# Mutating a minibinder against a bacterial GntR family regulator

The target is a bacterial GntR family transcriptional regulator, possibly a single domain of it.

Target sequence: MAKQKKFMQIYEAMKEDILNGQIQYGEQITYEHDLVQLYQSSRATVRKALDLLALAGMIQKIHGTGSLVISQEVTEFPFSALVRFHEM

Starting binder: SEESEEAEEAFKRYLKRQKKRFMDLIEEIIEMLEEEGDEEAAEVLREIARKIAKAFKMVMEYFEKFELSSEQVERIRDYIDDRVEVAERLKNQ

Predicted starting complex, target first:
């Protein structure tokens, strides 16, 4: 049945892996070509899923290197880490 | 100081401008997805948009109560600019 588009399937699968800790905070997501093979999809489809994860605030793309997991929660602003207003 | 207050107000204007830009981009993407029949993806983006709007509100409320350092402002700018850039890429796909 299906009928969820492939990029959404990849997004939800990777989001679940981040949420349940199979891909941990600070861990580098494998490269696009490996994801193409893993999910049997196109490069454009993989990129769209990764862009959606980045928009959700769960990963950050690093040009030429790949993506890092920066949050295990959807779109939560990492306020404490960015602001450090109670530094001692 | 007067210079610190001016910098804070400039940053607040930046936050409002970037929030508007981000929400306009997301709305365009949602409309494109709906036109393509991708209602499930559009709903995911609506959820993301709601959480990001809440995050912008929280940042604004924080800076009504606390002074900003240059380092704090820069880290928040970098984060927000990156999110807007991702939305721009996603729209252009």
């Amino acid at each position: 049945m299906a009928k969820q588009k492939k990029f959404m399937q990849i997004y939800e699968a990777m989001k679940e892996d981040i949420l349940n800790g199979q891909i941990q905070y600070g861990e580098q997501i494998t490269y696009e070509h490996d994801l193409v093979q893993l999910y049997q999809s196109s490069r454009a489809t993989v990129r769209k899923a990764l862009d959606l994860l980045a928009l959700a605030g769960m990963i950050q793309k690093i040009h030429g290197t790949g993506s890092l997991v920066i949050s295990q929660e959807v779109t939560e602003f990492p306020f404490s880490a960015l602001v450090r207003f109670h530094e001692m | 100081s007067e210079e610190s207050e001016e910098a804070e107000e400039a940053f607040k204007r930046y936050l409002k401008r970037q929030k508007k830009r981000f929400m306009d981009l997301i709305e365009e993407i949602i409309e494109m997805l709906e036109e393509e029949g991708d209602e499930e993806a559009a709903e995911v983006l609506r959820e993301i948009a709601r959480k990001i709007a809440k995050a912008f509100k929280m940042v604004m409320e924080y800076f009504e109560k606390f002074e900003l350092s240059s380092e704090q402002v820069e880290r928040i700018r970098d984060y927000i600019d990156d999110r807007v850039e991702v939305a721009e890429r996603l729209k252009n796909q």

Every effect here is computational: structures and outcomes alike come from prediction, not from an assay.

1. As a result of L33A, A41L and L45R, predicted affinity is neither gained nor lost. On binder helix 2, L41 lies against target F7 and L52, whereas alanine meets M8. R45 only grazes target L52, which leucine packs against, and the binder shifts position. The starting design remains the reference.

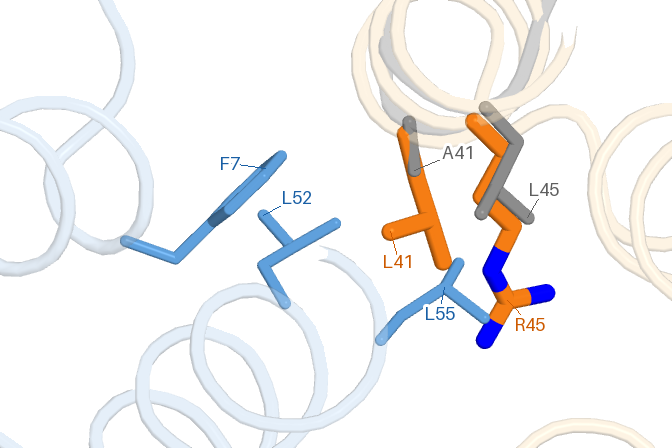
A41L and L45R near target F7, L52 and L55, with the old binder laid onto the new pose, old side chains gray, new ones orange and target residues blue. In every panel, a dashed line is a polar contact in that particular model; some don't hold up in repeat predictions, and the text doesn't count them.

2. The binder bearing E40A and Y62F is predicted to stick as well as the reference, which stays unchanged. In helix 2, A40 gives up a hydrogen bond to target Q4 but also removes a negative charge near target E12, effects that may cancel. F62 keeps target F79 while losing V83 and F85.

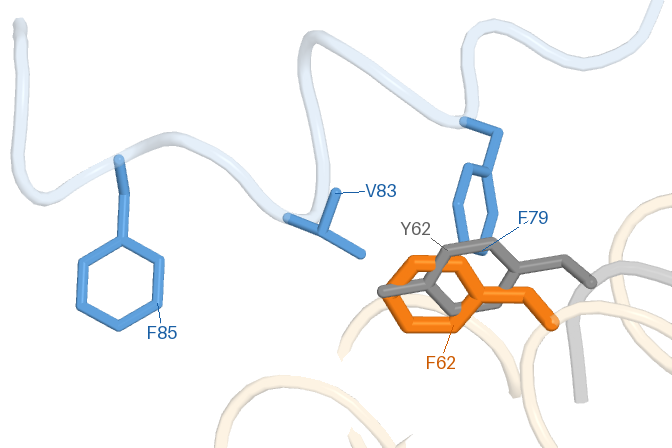
Y62F beside target F79, V83 and F85.

3. For the L33E, K51R and A55G mutant, the computed strength of binding grows. On helix 1, E33 forms a salt bridge with target K48, where leucine has no steady contact. On helix 2, R51 trades target T75 for V74 and a salt bridge with E76, while G55 largely releases target F77. The new charge pairs plausibly explain the gain, though neither is tested alone. This mutant becomes the reference.

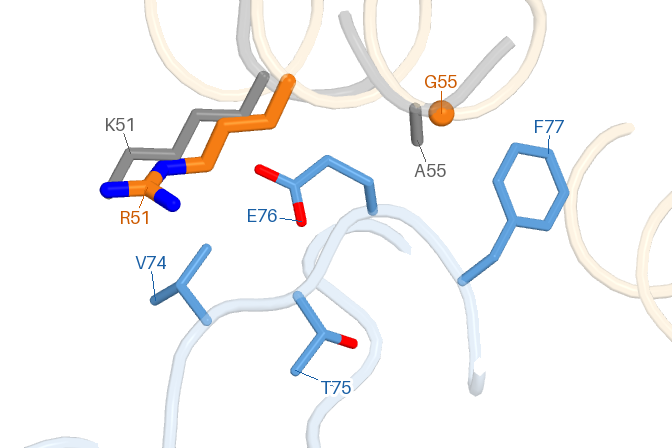
K51R and A55G along target V74, T75, E76 and F77.

4. In the modelled complex, Y79F with V86A is an affinity-neutral change. On helix 3, F79 keeps target F77 and P78 and adds G57 and I70, while the smaller A86 retains target A54 and L55 but loses D51. Neither mutation is kept.

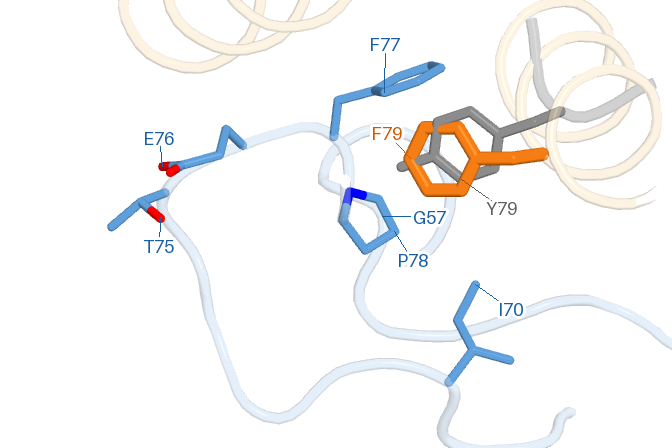
Y79F among target G57, I70, F77 and P78.

5. As a result of L45K and F56L, predicted affinity falls, and both are discarded. The mutant cannot be placed reliably on the target. A charge replacing binder L45, which rests on target L52, might be costly, yet arginine is tolerated there in mutant 1. Binder F56, also on helix 2, has no steady target contact, so the contacts leave the cause open.

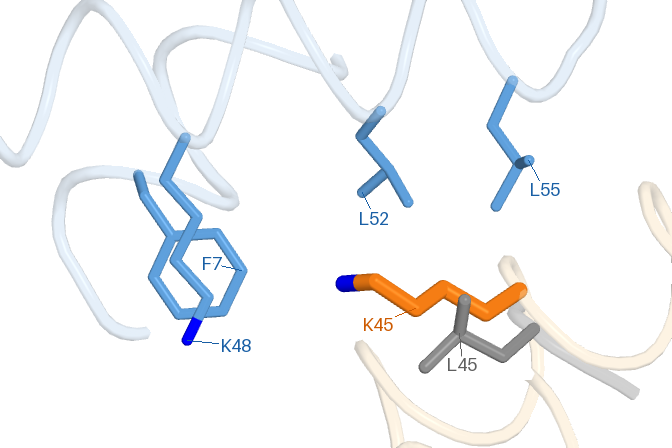
L45K laid onto the earlier pose, near target F7, K48, L52 and L55.

6. The binder bearing A41I, F56I and A87V is expected to stick worse than the reference and is set aside. Its placement is again uncertain. In the reference, binder A41 sits against target F7 and M8, and binder A87 skims target L55. This mutant and the previous one both remove binder F56, which suggests that its ring may support the binder's own structure.

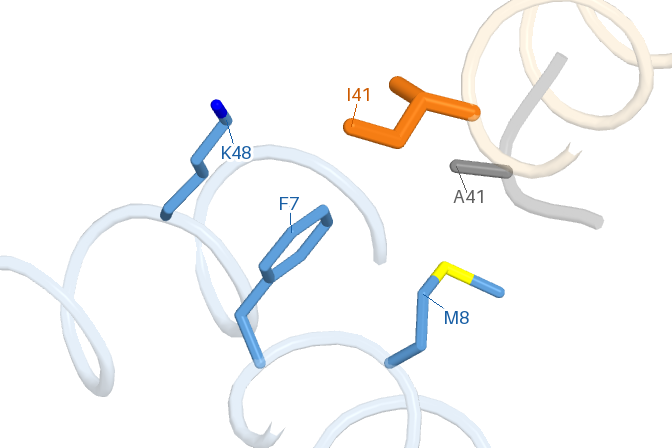
A41I near target F7, M8 and K48.

7. For the D38N and D82N mutant, predicted binding strengthens. In the loop after helix 1, N38 hydrogen-bonds to target K5, which aspartate merely lies against, and also meets target F7. On helix 3, N82 turns a glancing contact with target Q60 into packing. Neutral amides, which can donate as well as accept hydrogen bonds, may suit these sites. Both enter the reference.

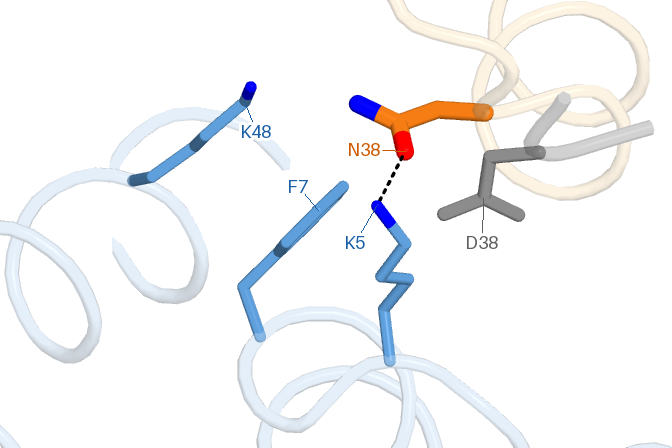
D38N beside target K5, F7 and K48.

8. In the modelled complex, R51Y, R75F and R83L together reduce affinity, and the reference stands. Y51 still meets target V74, and F75 on helix 3 trades target F85 for A81. Farther along that helix, L83 preserves packing with target L55 and F77 but cannot make arginine's hydrogen bond to the backbone of target A54, a possible source of the loss.

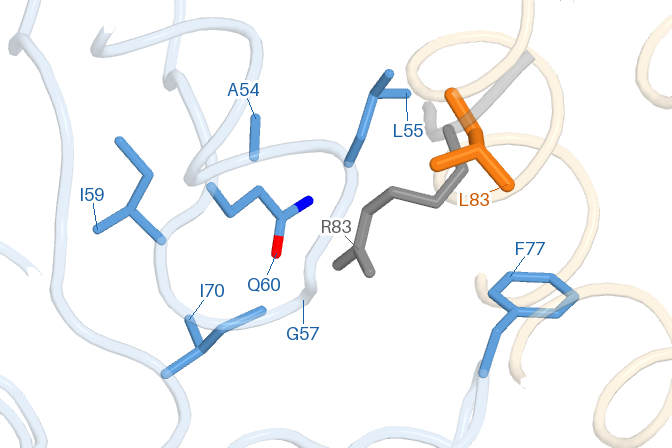
R83L among target A54, L55, G57 and F77.

9. As a result of A42V, E67P and E71R, predicted affinity is gained. Positions 42 in helix 2 and 67 in the following loop have no steady target contact before or after, and R71 on helix 3 only brushes target F85. Binder V44 newly reaches target L52, but the contacts explain little. Proline may stiffen the loop. All three mutations are carried forward.

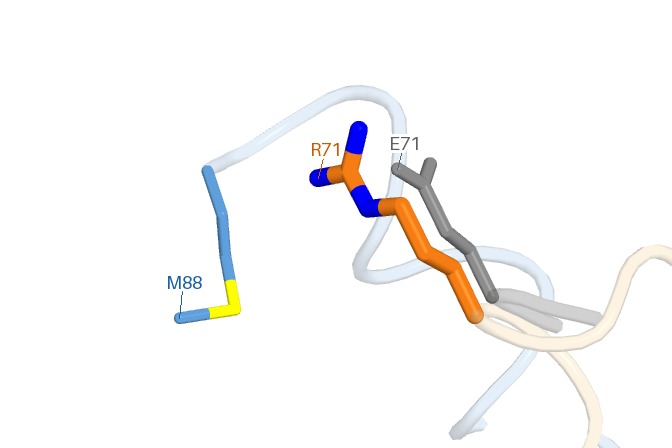
E71R with target M88.

10. The binder bearing V44S, Y62F and I80V is predicted to stick worse than the reference and is dropped. On helix 2, V44 fits against target M8, Y11 and L52, whereas the small, polar serine hardly reaches the surface. F62 exchanges target F79 for H86, and V80 on helix 3 loses target P78. Reduced hydrophobic packing is a likely cause, though the three effects cannot be separated.

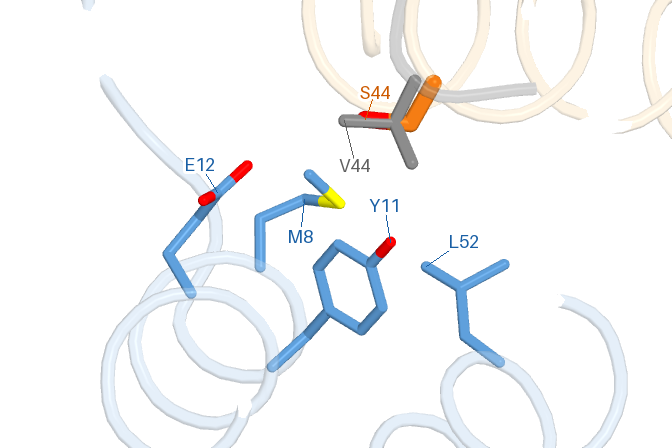
V44S facing target M8, Y11, E12 and L52.

11. For the V59S and Q93D mutant, the computed strength of binding persists. S59 on helix 2 keeps target F79 but loses P78, and the terminal D93 lets go of target K48. These lost contacts appear dispensable. The reference is unchanged.

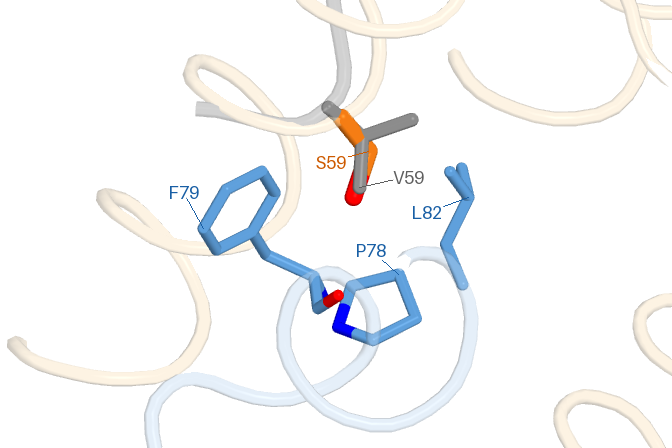
V59S near target P78, F79 and L82.

12. In the modelled complex, N38Y, I76N and R83I make a strongly affinity-reducing change and are rejected. Y38 extends from target K5 to K3 and Q4, while N76 on helix 3 puts a polar group against target L82 in place of a hydrocarbon. I83 touches target L55 but forfeits the backbone hydrogen bonds to A54 and L55. Binder E33 also switches its salt bridge from target K48 to K5. Several of these changes may contribute.

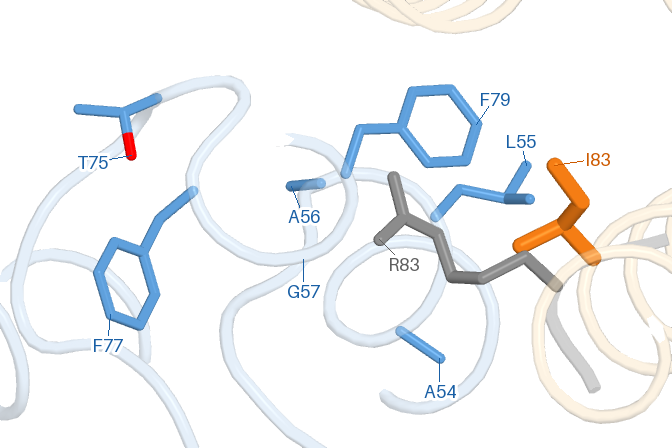
R83I among target A54, L55, A56 and F77.

13. As a result of E40D, Y79H and L90F, predicted affinity neither rises nor falls. D40 preserves the hydrogen bond to target Q4. H79 stays on target F77 and exchanges A81 for P78 and L82, while F90, late in helix 3, stays on target D51 and exchanges L55 for K48 and L52. The new contacts seem equivalent to the old, and no mutation is retained.

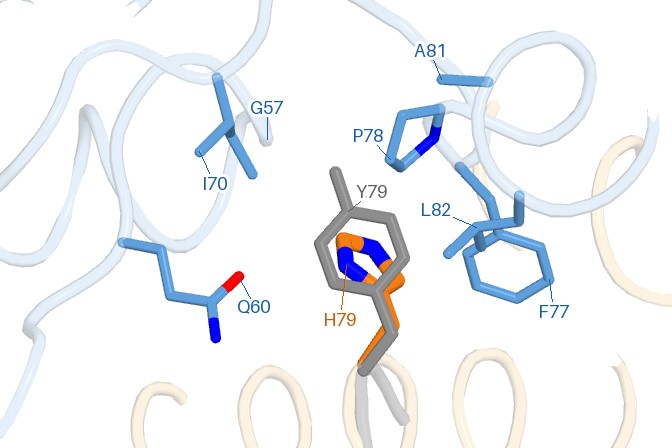
Y79H beside target F77, P78, A81 and L82.

14. The binder bearing E33R and F56S is expected to stick far worse than the reference, which stands. No dependable bound arrangement emerges. R33 puts a positive charge where glutamate pairs with target K48, and S56 removes a ring that now rests on target P78. Charge repulsion, loss of the ring or both could be responsible.

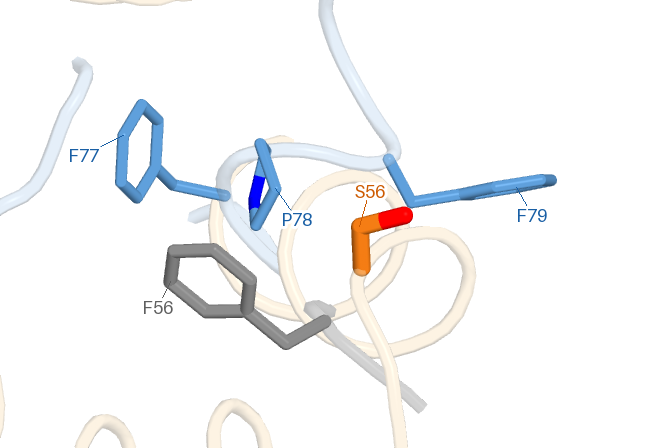
F56S laid onto the earlier pose, near target F77, P78 and F79.

15. For the V59W and R83A mutant, the predicted strength of binding shrinks. W59 leaves target P78, reaches L82 and V83, and hydrogen-bonds to the backbone of F79. A83, however, loses target F77 and the backbone bonds to A54 and L55, which may outweigh anything tryptophan adds. Neither is kept.

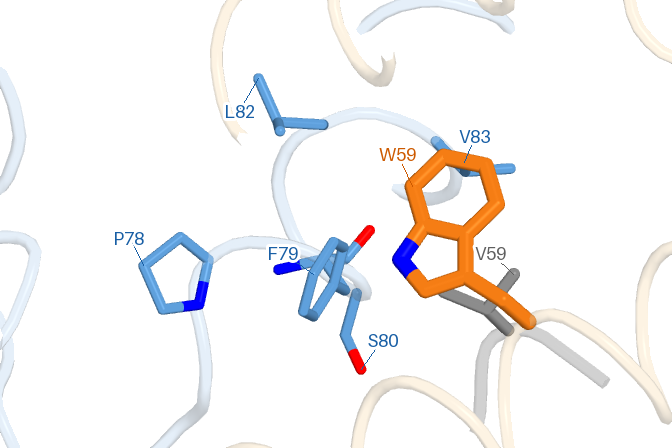
V59W against target P78, F79, L82 and V83.

16. In the modelled complex, F22S with R83Y is affinity-neutral, leaving the reference in place. S22 on helix 1 loses target L55 and F77. Y83 contacts both and, like arginine, hydrogen-bonds to the backbone of target L55. Leucine, isoleucine and alanine cannot do so, and each appears at position 83 in a mutant predicted to be weaker, suggesting that this bond matters.

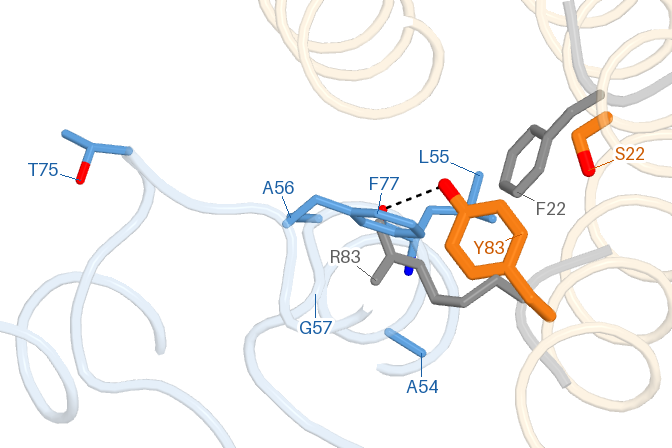
R83Y and F22S around target A54, L55 and F77.

17. As a result of F22L and R75A, computed affinity rises. L22 loses target F77 and only skims L55, against which binder I26 now settles. A75 contacts target H86 in place of F85 and M88. Smaller side chains may let the helices seat better, but neither mutation can be credited alone. This mutant becomes the reference.

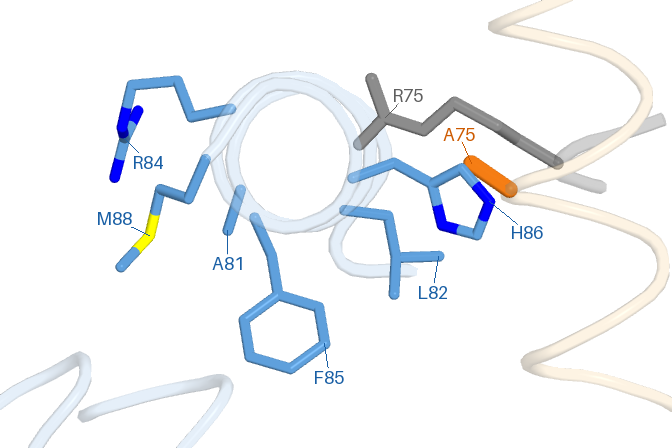
R75A near target L82, F85, H86 and M88.

18. The binder bearing A75R and N82Y is predicted to stick as well as the reference and is not adopted. R75 swaps contact with target H86 for a hydrogen bond to the backbone of L82. Y82 keeps target Q60, adds A54 and K61, and bonds to the K61 backbone. Extra contacts thus need not raise predicted affinity.

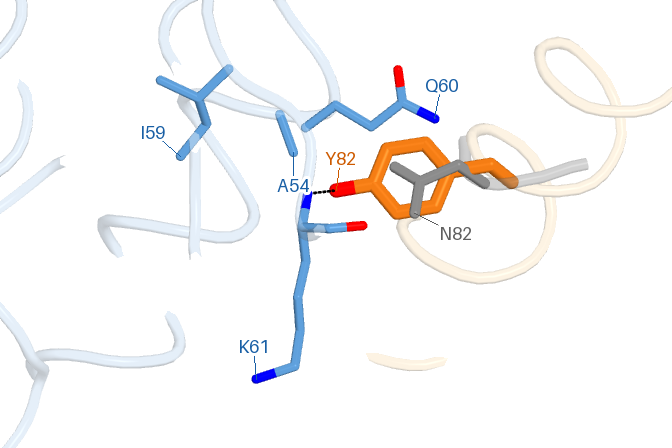
N82Y beside target A54, Q60 and K61.

19. For the K54R, D78R and V86A mutant, modelled binding strength holds steady. On helix 2, R54 adds a salt bridge to the existing contact with target E76, while R78 on helix 3 loses aspartate's hydrogen bond to target H86, perhaps an even trade. A86 touches target D51, A54 and L55, as valine does. The reference is retained.

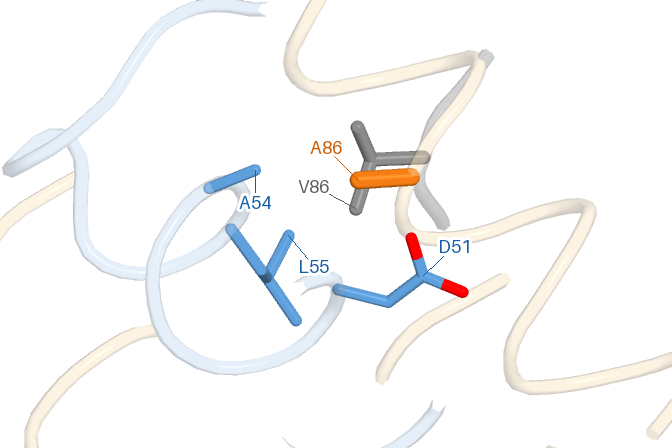
V86A against target D51, A54 and L55.

The best design is mutant 17, predicted to bind far better than the start and with a confidently modelled interface. It carries F22L, L33E, D38N, A42V, K51R, A55G, E67P, E71R, R75A and D82N.

Final binder: SEESEEAEEAFKRYLKRQKKRLMDLIEEIIEMEEEEGNEEAVEVLREIARRIAKGFKMVMEYFEKFPLSSRQVEAIRDYIDNRVEVAERLKNQ

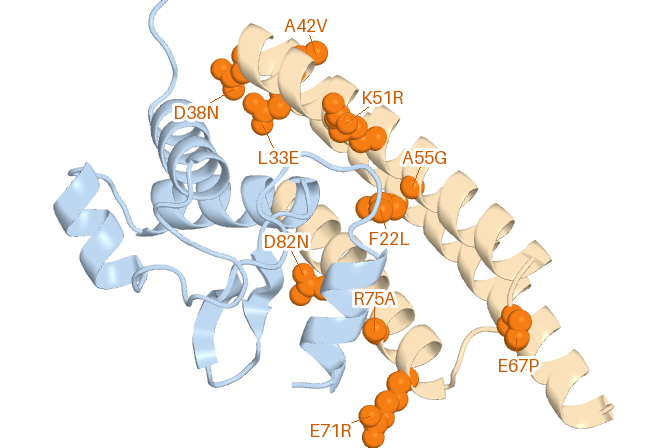
The final complex, with the target pale blue, the binder pale orange and side chains that differ from the start as orange spheres.

Against this target, the predictions favor hydrophobic packing bordered by complementary charges. Nonpolar binder residues A41, V44, L45, I48 and I26 cover target F7, M8, Y11, L52 and L55, while binder V59, Y62, I76 and Y79 cover the target loop from F77 to F79. Around them, an acid at binder position 33 pairs with target K48, and arginines at 51 and 89 pair with target E76 and D51. Binder position 83 appears to need a long hydrogen-bond donor, arginine or tyrosine, that reaches the target backbone at L55. Asparagines at binder positions 38 and 82 are favored as a pair, position 79 accepts other aromatic rings, and 86 accepts alanine.

The predictions disfavor replacing binder F56, putting a purely aliphatic side chain at 83, reversing the charge at 33, or making 44 or 76 polar. Each of these cautions is an inference from mutants that carry several mutations at once.